The surface covered by the binder lies on acylphosphatase from Thermotogae. It takes in a glycine-rich loop, a loop bearing methionines and parts of the neighbouring helices, with arginines scattered among them. The binder is a helical miniprotein of 66 residues.

Target sequence: MKASYKVLISGRVQGVGFRNFAYRRARKLGVCGYVRNLSDGRVEIVVSGNKSAVDSFLEDVKRGPMMARVADVEIDPVDVPDISGFIIE

Starting binder sequence: GPPPPDLDPEERNVYRYFRRLIRRVKKNPTEESIKELIELLDRMDEEERARYADLVEVAKAVLAAQ

Structure prediction before any mutation:
């Protein structure tokens, strides 16, 4: 079963290594997509892959790296992205 | 010790913050700084502990001395 989501993360989430954290977790779990900082201070992730791997990835980013303080996470289904691998934008 | 060479700029900021917090607790411990260091360690997952392993070991030693 495949799952694909767009994830918007709010809080103390930029400047804390969030993008590299997401990249490393995505590679370990075998999911595809991207992570980027938004100009409004949020982190945007698009993630796609096996549903169990995507669910594990989502749990990781809801916690965030050690210095992050995640205040809110918005998760919306999206079409499978045309992306091979996981990249930092 | 020097930070791992593969850290991106944000991760270097995290490393520097972690090292400075450890130094602060070692030189001038306060209830607030000790709690901050404990919370930082508690939030780390296994991969983060491996990534900052040198600082984790120093942090544990500094806390044990308190």
């Amino acid at each position: 079963m495949k799952a694909s989501y767009k994830v918007l993360i709010s809080g103390r989430v930029q400047g804390v290594g969030f993008r590299n954290f997401a990249y490393r977790r995505a590679r370990k779990l075998g999911v595809c997509g991207y992570v980027r900082n938004l100009s409004d201070g949020r982190v945007e992730i698009v993630v796609s892959g096996n549903k169990s791997a995507v669910d594990s990835f989502l749990e990781d980013v809801k916690r965030g790296p050690m210095m992050a303080r995640v205040a809110d996470v918005e998760i919306d289904p999206v079409d499978v992205p045309d992306i091979s691998g996981f990249i930092i934008e | 010790g020097p930070p791992p060479p593969d850290l991106d700029p944000e991760e270097r900021n995290v490393y520097r913050y972690f090292r400075r917090l450890i130094r602060r607790v070692k030189k001038n411990p306060t209830e607030e700084s000790i709690k901050e260091l404990i919370e930082l360690l508690d939030r780390m997952d296994e991969e983060e502990r491996a990534r900052y392993a040198d600082l984790v070991e120093v942090a544990k030693a500094v806390l044990a001395a308190q």

All structures and binding outcomes here are computed, and it would take experiments to confirm them. Each mutation is made in the binder, and each mutant is compared with the baseline, meaning the best design so far.

Q: The starting design has no reliable placement on the target, so glutamate 47, in helix 3, has no clear partner. Assuming the glutamate 47 to aspartate mutant were built, would it be predicted to beat the baseline?

A: Most likely, yes, and it becomes the new baseline. Asp47 forms a salt bridge with the target's Arg24. The charge is unchanged, so the shorter, less flexible side chain probably holds it in a better position.

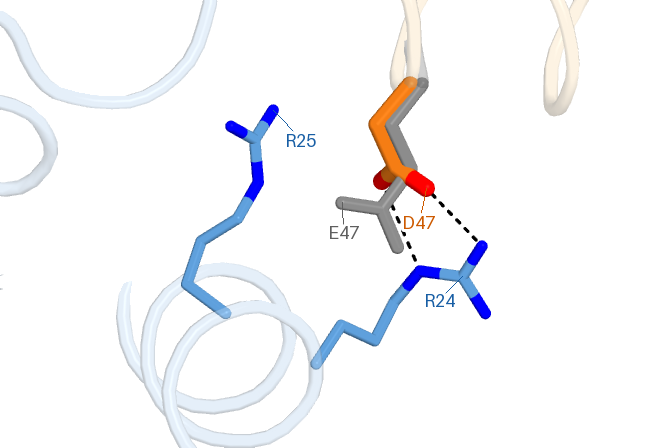
Glutamate 47 to aspartate, with the old side chain in gray, the new one in orange, and target Arg24 and Arg25 in blue. Throughout, dashed lines are the polar contacts of just the one model drawn; only those that persist from model to model count as bonds in the text.

Q: Valine 14, in helix 1, rests against the target's Val16 and Met67. If we changed valine 14 to threonine, should we expect the binder to improve?

A: No, expect a decline. The mutant has no dependable binding position. Threonine has nearly the shape of valine, but its hydroxyl probably suits these nonpolar neighbours less well than a methyl group.

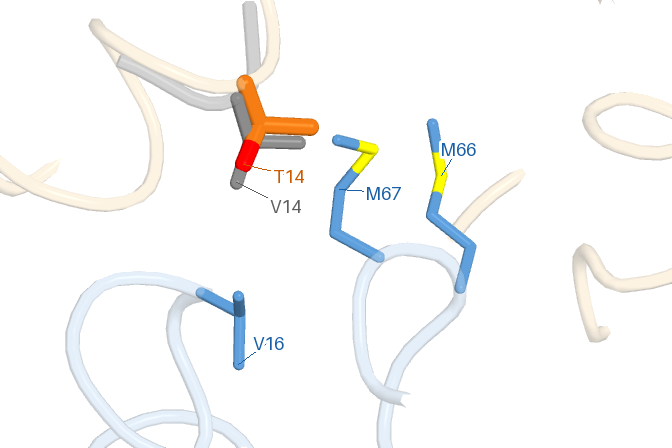
Valine 14 to threonine, with target Val16, Met66 and Met67.

Q: Aspartate 47 pairs with the target's Arg24. Should aspartate 47 to isoleucine be considered a predicted gain of binding?

A: No, it is predicted to lose binding. The binder's placement becomes uncertain, plausibly because a hydrocarbon side chain cannot keep the salt bridge.

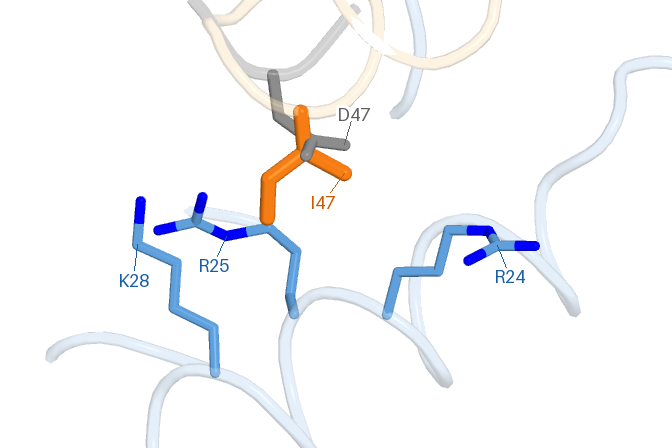
Aspartate 47 to isoleucine, with target Arg24, Arg25 and Lys28.

Q: Glutamate 10, in helix 1, lies against the target's Gly15 and Gly17, hydrogen bonds to their backbone and forms a salt bridge with target Arg19. Would a glutamate 10 to lysine mutant be expected to outdo the baseline?

A: Probably not; it would fall far short. No convincing complex emerges. Lysine cannot accept hydrogen bonds from the loop's backbone, and its positive charge likely repels the arginine.

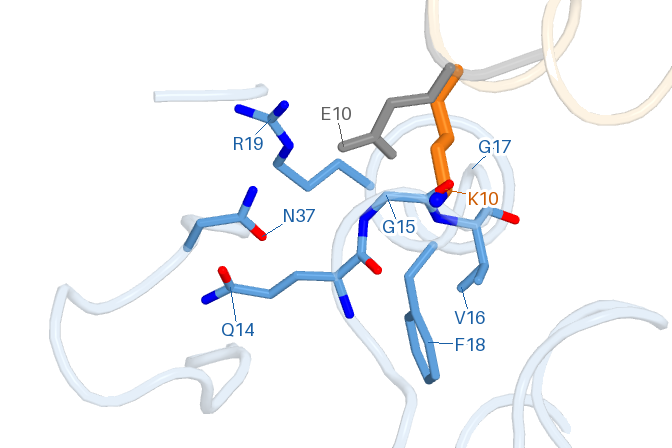
Glutamate 10 to lysine, overlaid on the baseline's pose, with target Gly15, Gly17, Arg19 and their neighbours.

Q: Glutamate 48, in helix 3, contacts the target's Phe21, Pro65 and Met66, and hydrogen bonds to that methionine's backbone. If we changed glutamate 48 to leucine, should we expect an improvement?

A: No, expect a steep decline. The binder no longer has a well-defined position. Leucine might seem a match for such nonpolar neighbours, but it cannot supply the hydrogen bond, which appears to matter more.

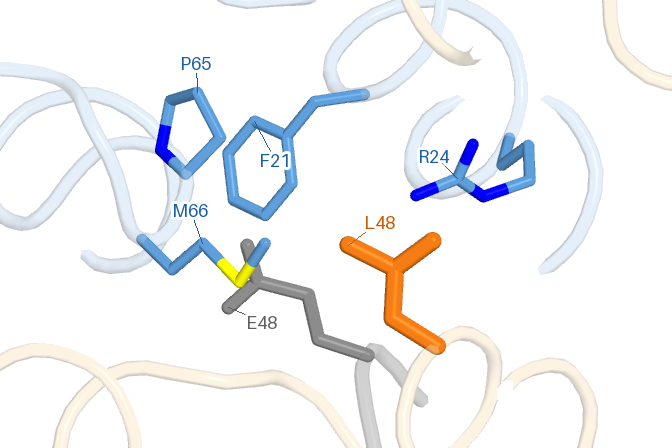
Glutamate 48 to leucine, with target Phe21, Arg24, Pro65 and Met66.

Q: Aspartate 8, in the loop before helix 1, only grazes the target's Asn20. Does aspartate 8 to threonine count as a gain in modelled binding?

A: No, modelled binding drops sharply, and the docking becomes unreliable. So faint a contact does not explain so large a loss. Aspartate often stabilizes the start of a helix, but threonine can too, so the cause remains open.

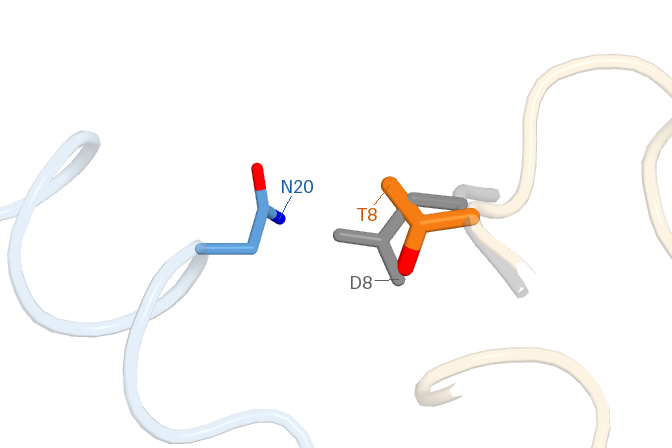
Aspartate 8 to threonine, with target Asn20.

Q: Arginine 51, in helix 3, leans on the target's Arg24, bringing positive charges close together. Assuming the arginine 51 to asparagine mutant were built, would its predicted binding beat the baseline's?

A: Probably not; they would be about even, and Arg51 stays. Asn51 makes no consistent contact with the target. Elsewhere, binder Glu11 gains a hydrogen bond to target Asn20, and binder Arg43 gains one to the backbone of target Pro65. Arg43 also stops touching target Arg69, and binder Glu48 leaves target Phe21. The relieved repulsion and new bonds may simply offset the lost packing.

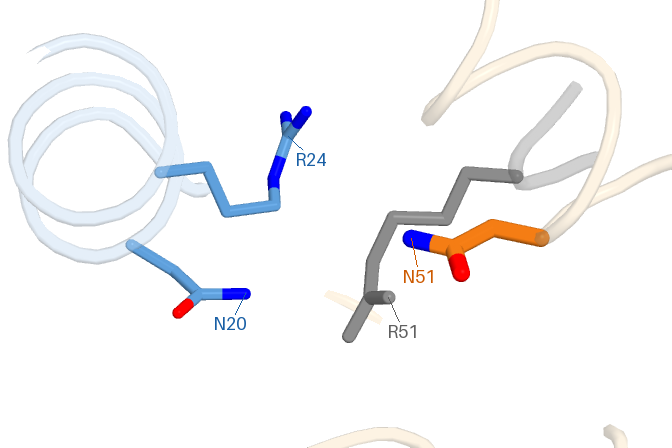
Arginine 51 to asparagine, with target Asn20 and Arg24.

Q: The baseline's aspartate 47 is salt-bridged to target Arg24. If we changed aspartate 47 to leucine, should we expect a better binder?

A: No, expect a weaker one. Leu47 does settle against the target's Arg24, Arg25 and Lys28, but nonpolar contact with this positive patch seems a poor trade for a well-placed negative charge.

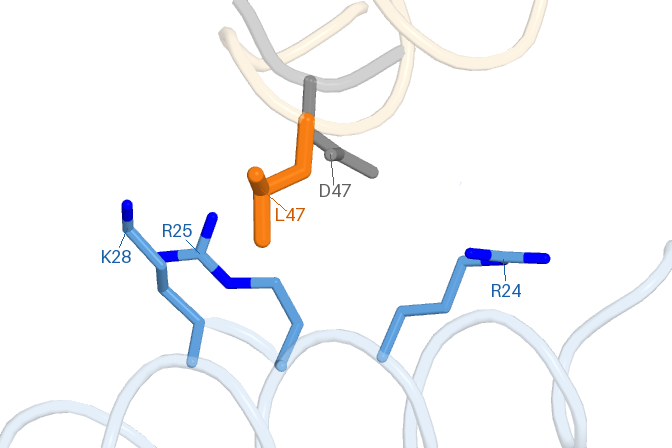
Aspartate 47 to leucine, with target Arg24, Arg25 and Lys28.

Q: Glutamate 10 reaches both the target's glycine-rich loop and its Arg19. Should glutamate 10 to threonine be considered a predicted gain of binding?

A: No, a large loss is predicted, with no trustworthy placement on the target. Threonine is neutral and probably too short to make the same bonds.

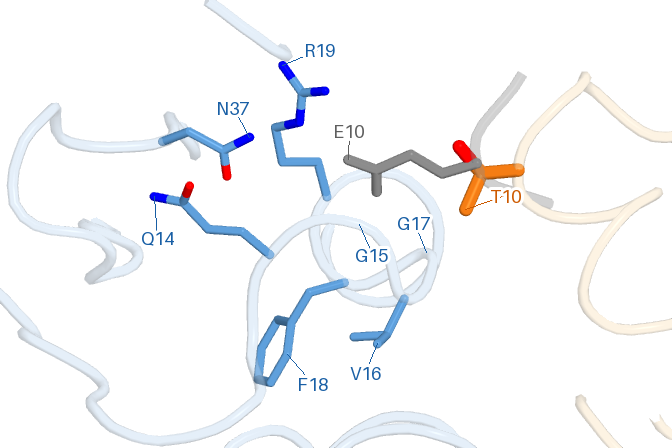
Glutamate 10 to threonine, with the target's Gln14 through Arg19 and Asn37.

Q: Glutamate 10 hydrogen bonds to the backbone of target Gly15 and Gly17. Would a glutamate 10 to asparagine mutant be expected to bind better than the baseline?

A: Probably not; it would be expected to trail far behind. The complex is poorly defined. Asparagine can form hydrogen bonds, but it gives up both reach and charge, and either could matter.

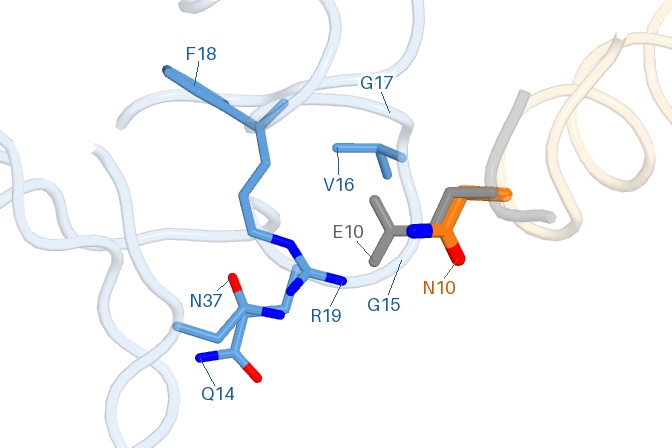
Glutamate 10 to asparagine, with target residues including Gly15, Gly17 and Arg19.

Q: Besides touching the loop, glutamate 10 pairs with target Arg19. If we changed glutamate 10 to glutamine, should we expect the binder to improve?

A: No, expect a large decline, again without a reliable binding position. Glutamine keeps glutamate's length and approximate shape, so this mutant points to the charged carboxylate itself as what the site needs.

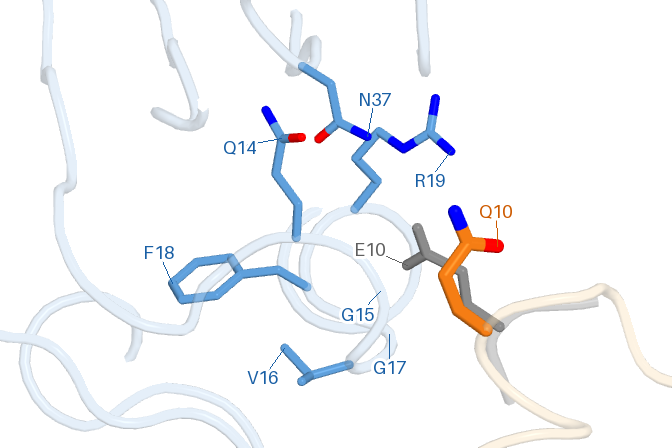
Glutamate 10 to glutamine, with target residues including Gly15, Gly17 and Arg19.

Q: Tyrosine 17, in helix 1, sits against the target's Met67. Does tyrosine 17 to leucine count as a gain in computed binding?

A: Yes, computed binding improves, and this mutant becomes the baseline. Leu17 still touches target Met67. Binder Asp8 now hydrogen bonds to target Asn20, binder Asn13 hydrogen bonds to the backbone of target Gly15, and binder Val14 reaches target Met66. Meanwhile binder Glu11 loses its contact with target Asn20, and binder Arg43 its packing against target Met66 and Arg69. The smaller side chain may let helix 1 seat more snugly.

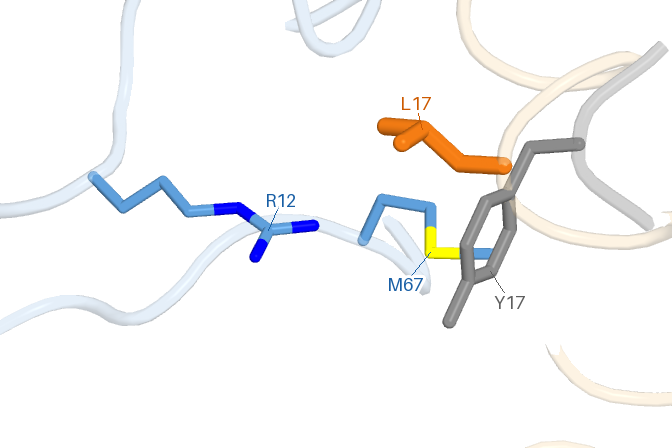
Tyrosine 17 to leucine, with target Arg12 and Met67.

Q: Valine 14 now nestles among the target's Val16, Met66 and Met67. Assuming valine 14 to threonine were built on this baseline, would it be predicted to come out ahead?

A: Probably not; it would fall short. Thr14 keeps touching the methionines and hydrogen bonds to the backbone of target Val16. That bond apparently fails to repay the cost of putting a hydroxyl in nonpolar surroundings.

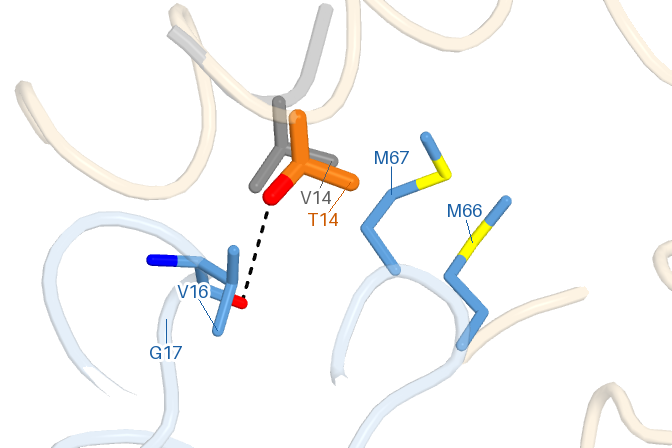
Valine 14 to threonine, with target Val16, Gly17, Met66 and Met67.

Q: Aspartate 45, in the loop between helices 2 and 3, forms a salt bridge with the target's Arg24. If we changed aspartate 45 to tryptophan, should we expect an improvement?

A: Yes, improvement is expected, and the mutation joins the baseline. Trp45 lies against the target's Phe21, Arg25, Asp60 and Arg63 and hydrogen bonds to the backbone of its Gly64. The broad ring probably covers surface that aspartate cannot reach, and the old salt bridge may be dispensable because binder Asp47 still pairs with the same arginine.

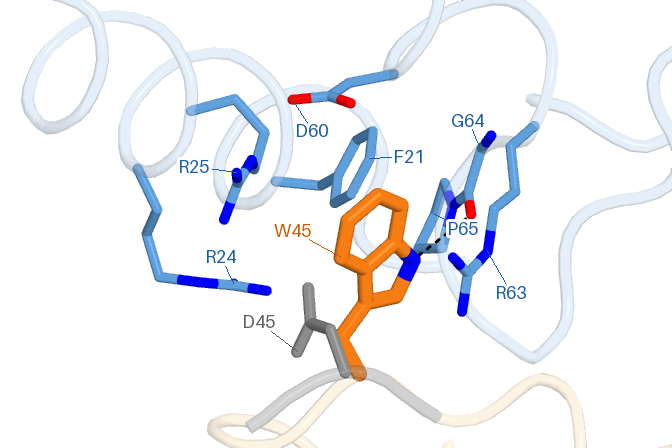
Aspartate 45 to tryptophan, with target residues including Phe21, Arg24, Arg25, Asp60, Arg63 and Gly64.

Q: With Trp45 in the binder, valine 14 still contacts target Val16, Met66 and Met67. Should valine 14 to threonine be considered a predicted gain of binding here?

A: No, it is predicted to lose binding. Thr14 touches the methionines but no longer target Val16, again suggesting that this spot prefers a fully nonpolar side chain.

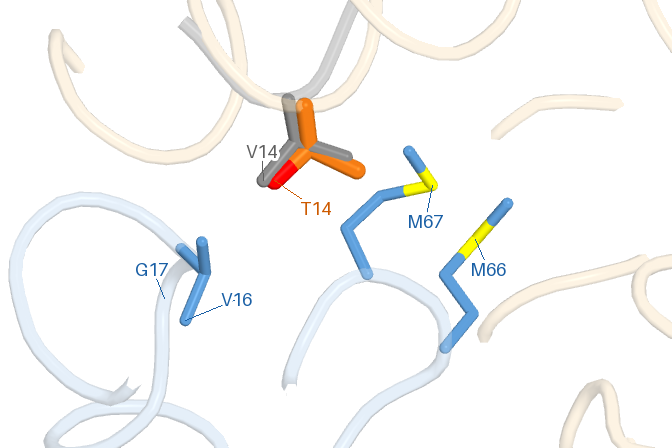
Valine 14 to threonine in the Trp45 binder, with target Val16, Gly17, Met66 and Met67.

Q: Aspartate 47 keeps its salt bridge to target Arg24 in this baseline. Would an aspartate 47 to isoleucine mutant be expected to bind better?

A: Probably not; it would be expected to fall far short. The binder cannot be placed with any certainty. With binder Asp45 already gone, the mutation may leave the arginine without an acidic partner, which could explain the heavier penalty this time.

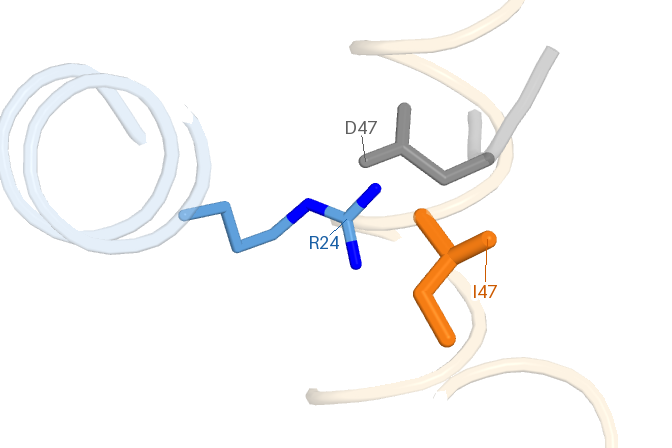
Aspartate 47 to isoleucine in the Trp45 binder, with target Arg24.

Q: Aspartate 54, in helix 3, has no lasting contact with the target. If we changed aspartate 54 to proline, should we expect the binder to improve?

A: No, expect a severe decline. Pro54 does not engage the target either, so contacts offer no explanation. Proline lacks the backbone hydrogen that helices rely on, and it may distort the helix carrying the binder's Asp47 and Glu48.

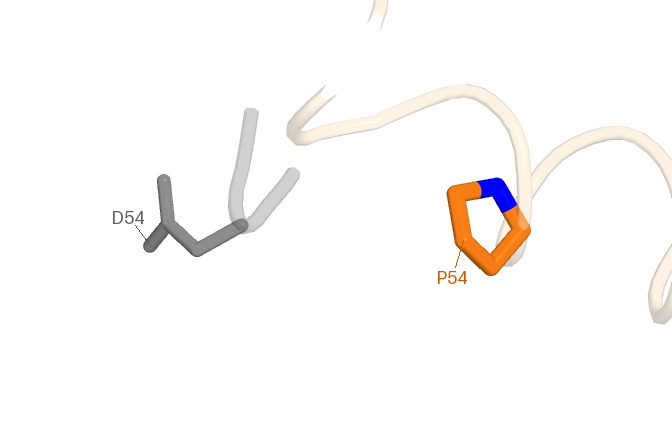
Aspartate 54 to proline, with the baseline overlaid on the mutant's pose and no target residue near enough to draw.

The best design overall carries glutamate 47 to aspartate, tyrosine 17 to leucine and aspartate 45 to tryptophan. It is predicted to bind far better than the starting design, and its interface is modelled with confidence.

Final binder sequence: GPPPPDLDPEERNVYRLFRRLIRRVKKNPTEESIKELIELLDRMWEDERARYADLVEVAKAVLAAQ

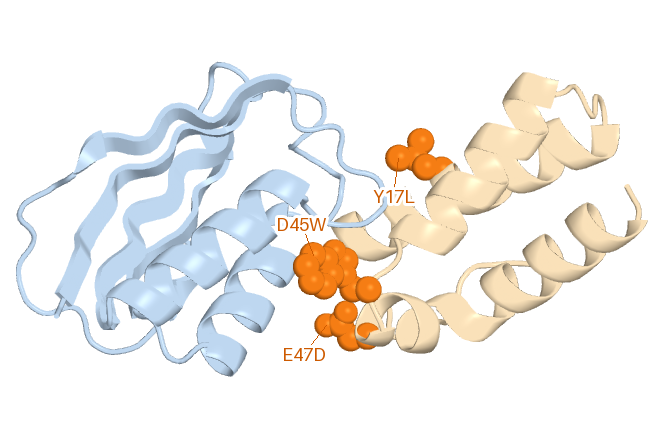
The whole final complex, with the target in pale blue, the binder in pale orange and the side chains that differ from the start as orange spheres.

Against this target, the predictions favor well-placed acidic side chains around a nonpolar centre. The binder's position 10 calls for glutamate, which meets the target's glycine-rich loop and Arg19. Position 47 does best with aspartate facing target Arg24, and position 48 with glutamate bonded to the backbone of target Met66. Aspartate is also preferred to threonine at position 8, for less clear reasons.

At the centre, the predictions favor valine at 14 and leucine at 17. Together with the binder's Phe18, Leu40, Met44 and Tyr52, whose roles are untested, they cover the target's Met66 and Met67. At position 45 they favor tryptophan, which combines broad contact around target Phe21 with a hydrogen bond to the target's backbone. They weigh against neutralizing or reversing the key acidic residues, adding a hydroxyl at position 14, and putting proline into helix 3 at position 54, even though it lies away from the interface.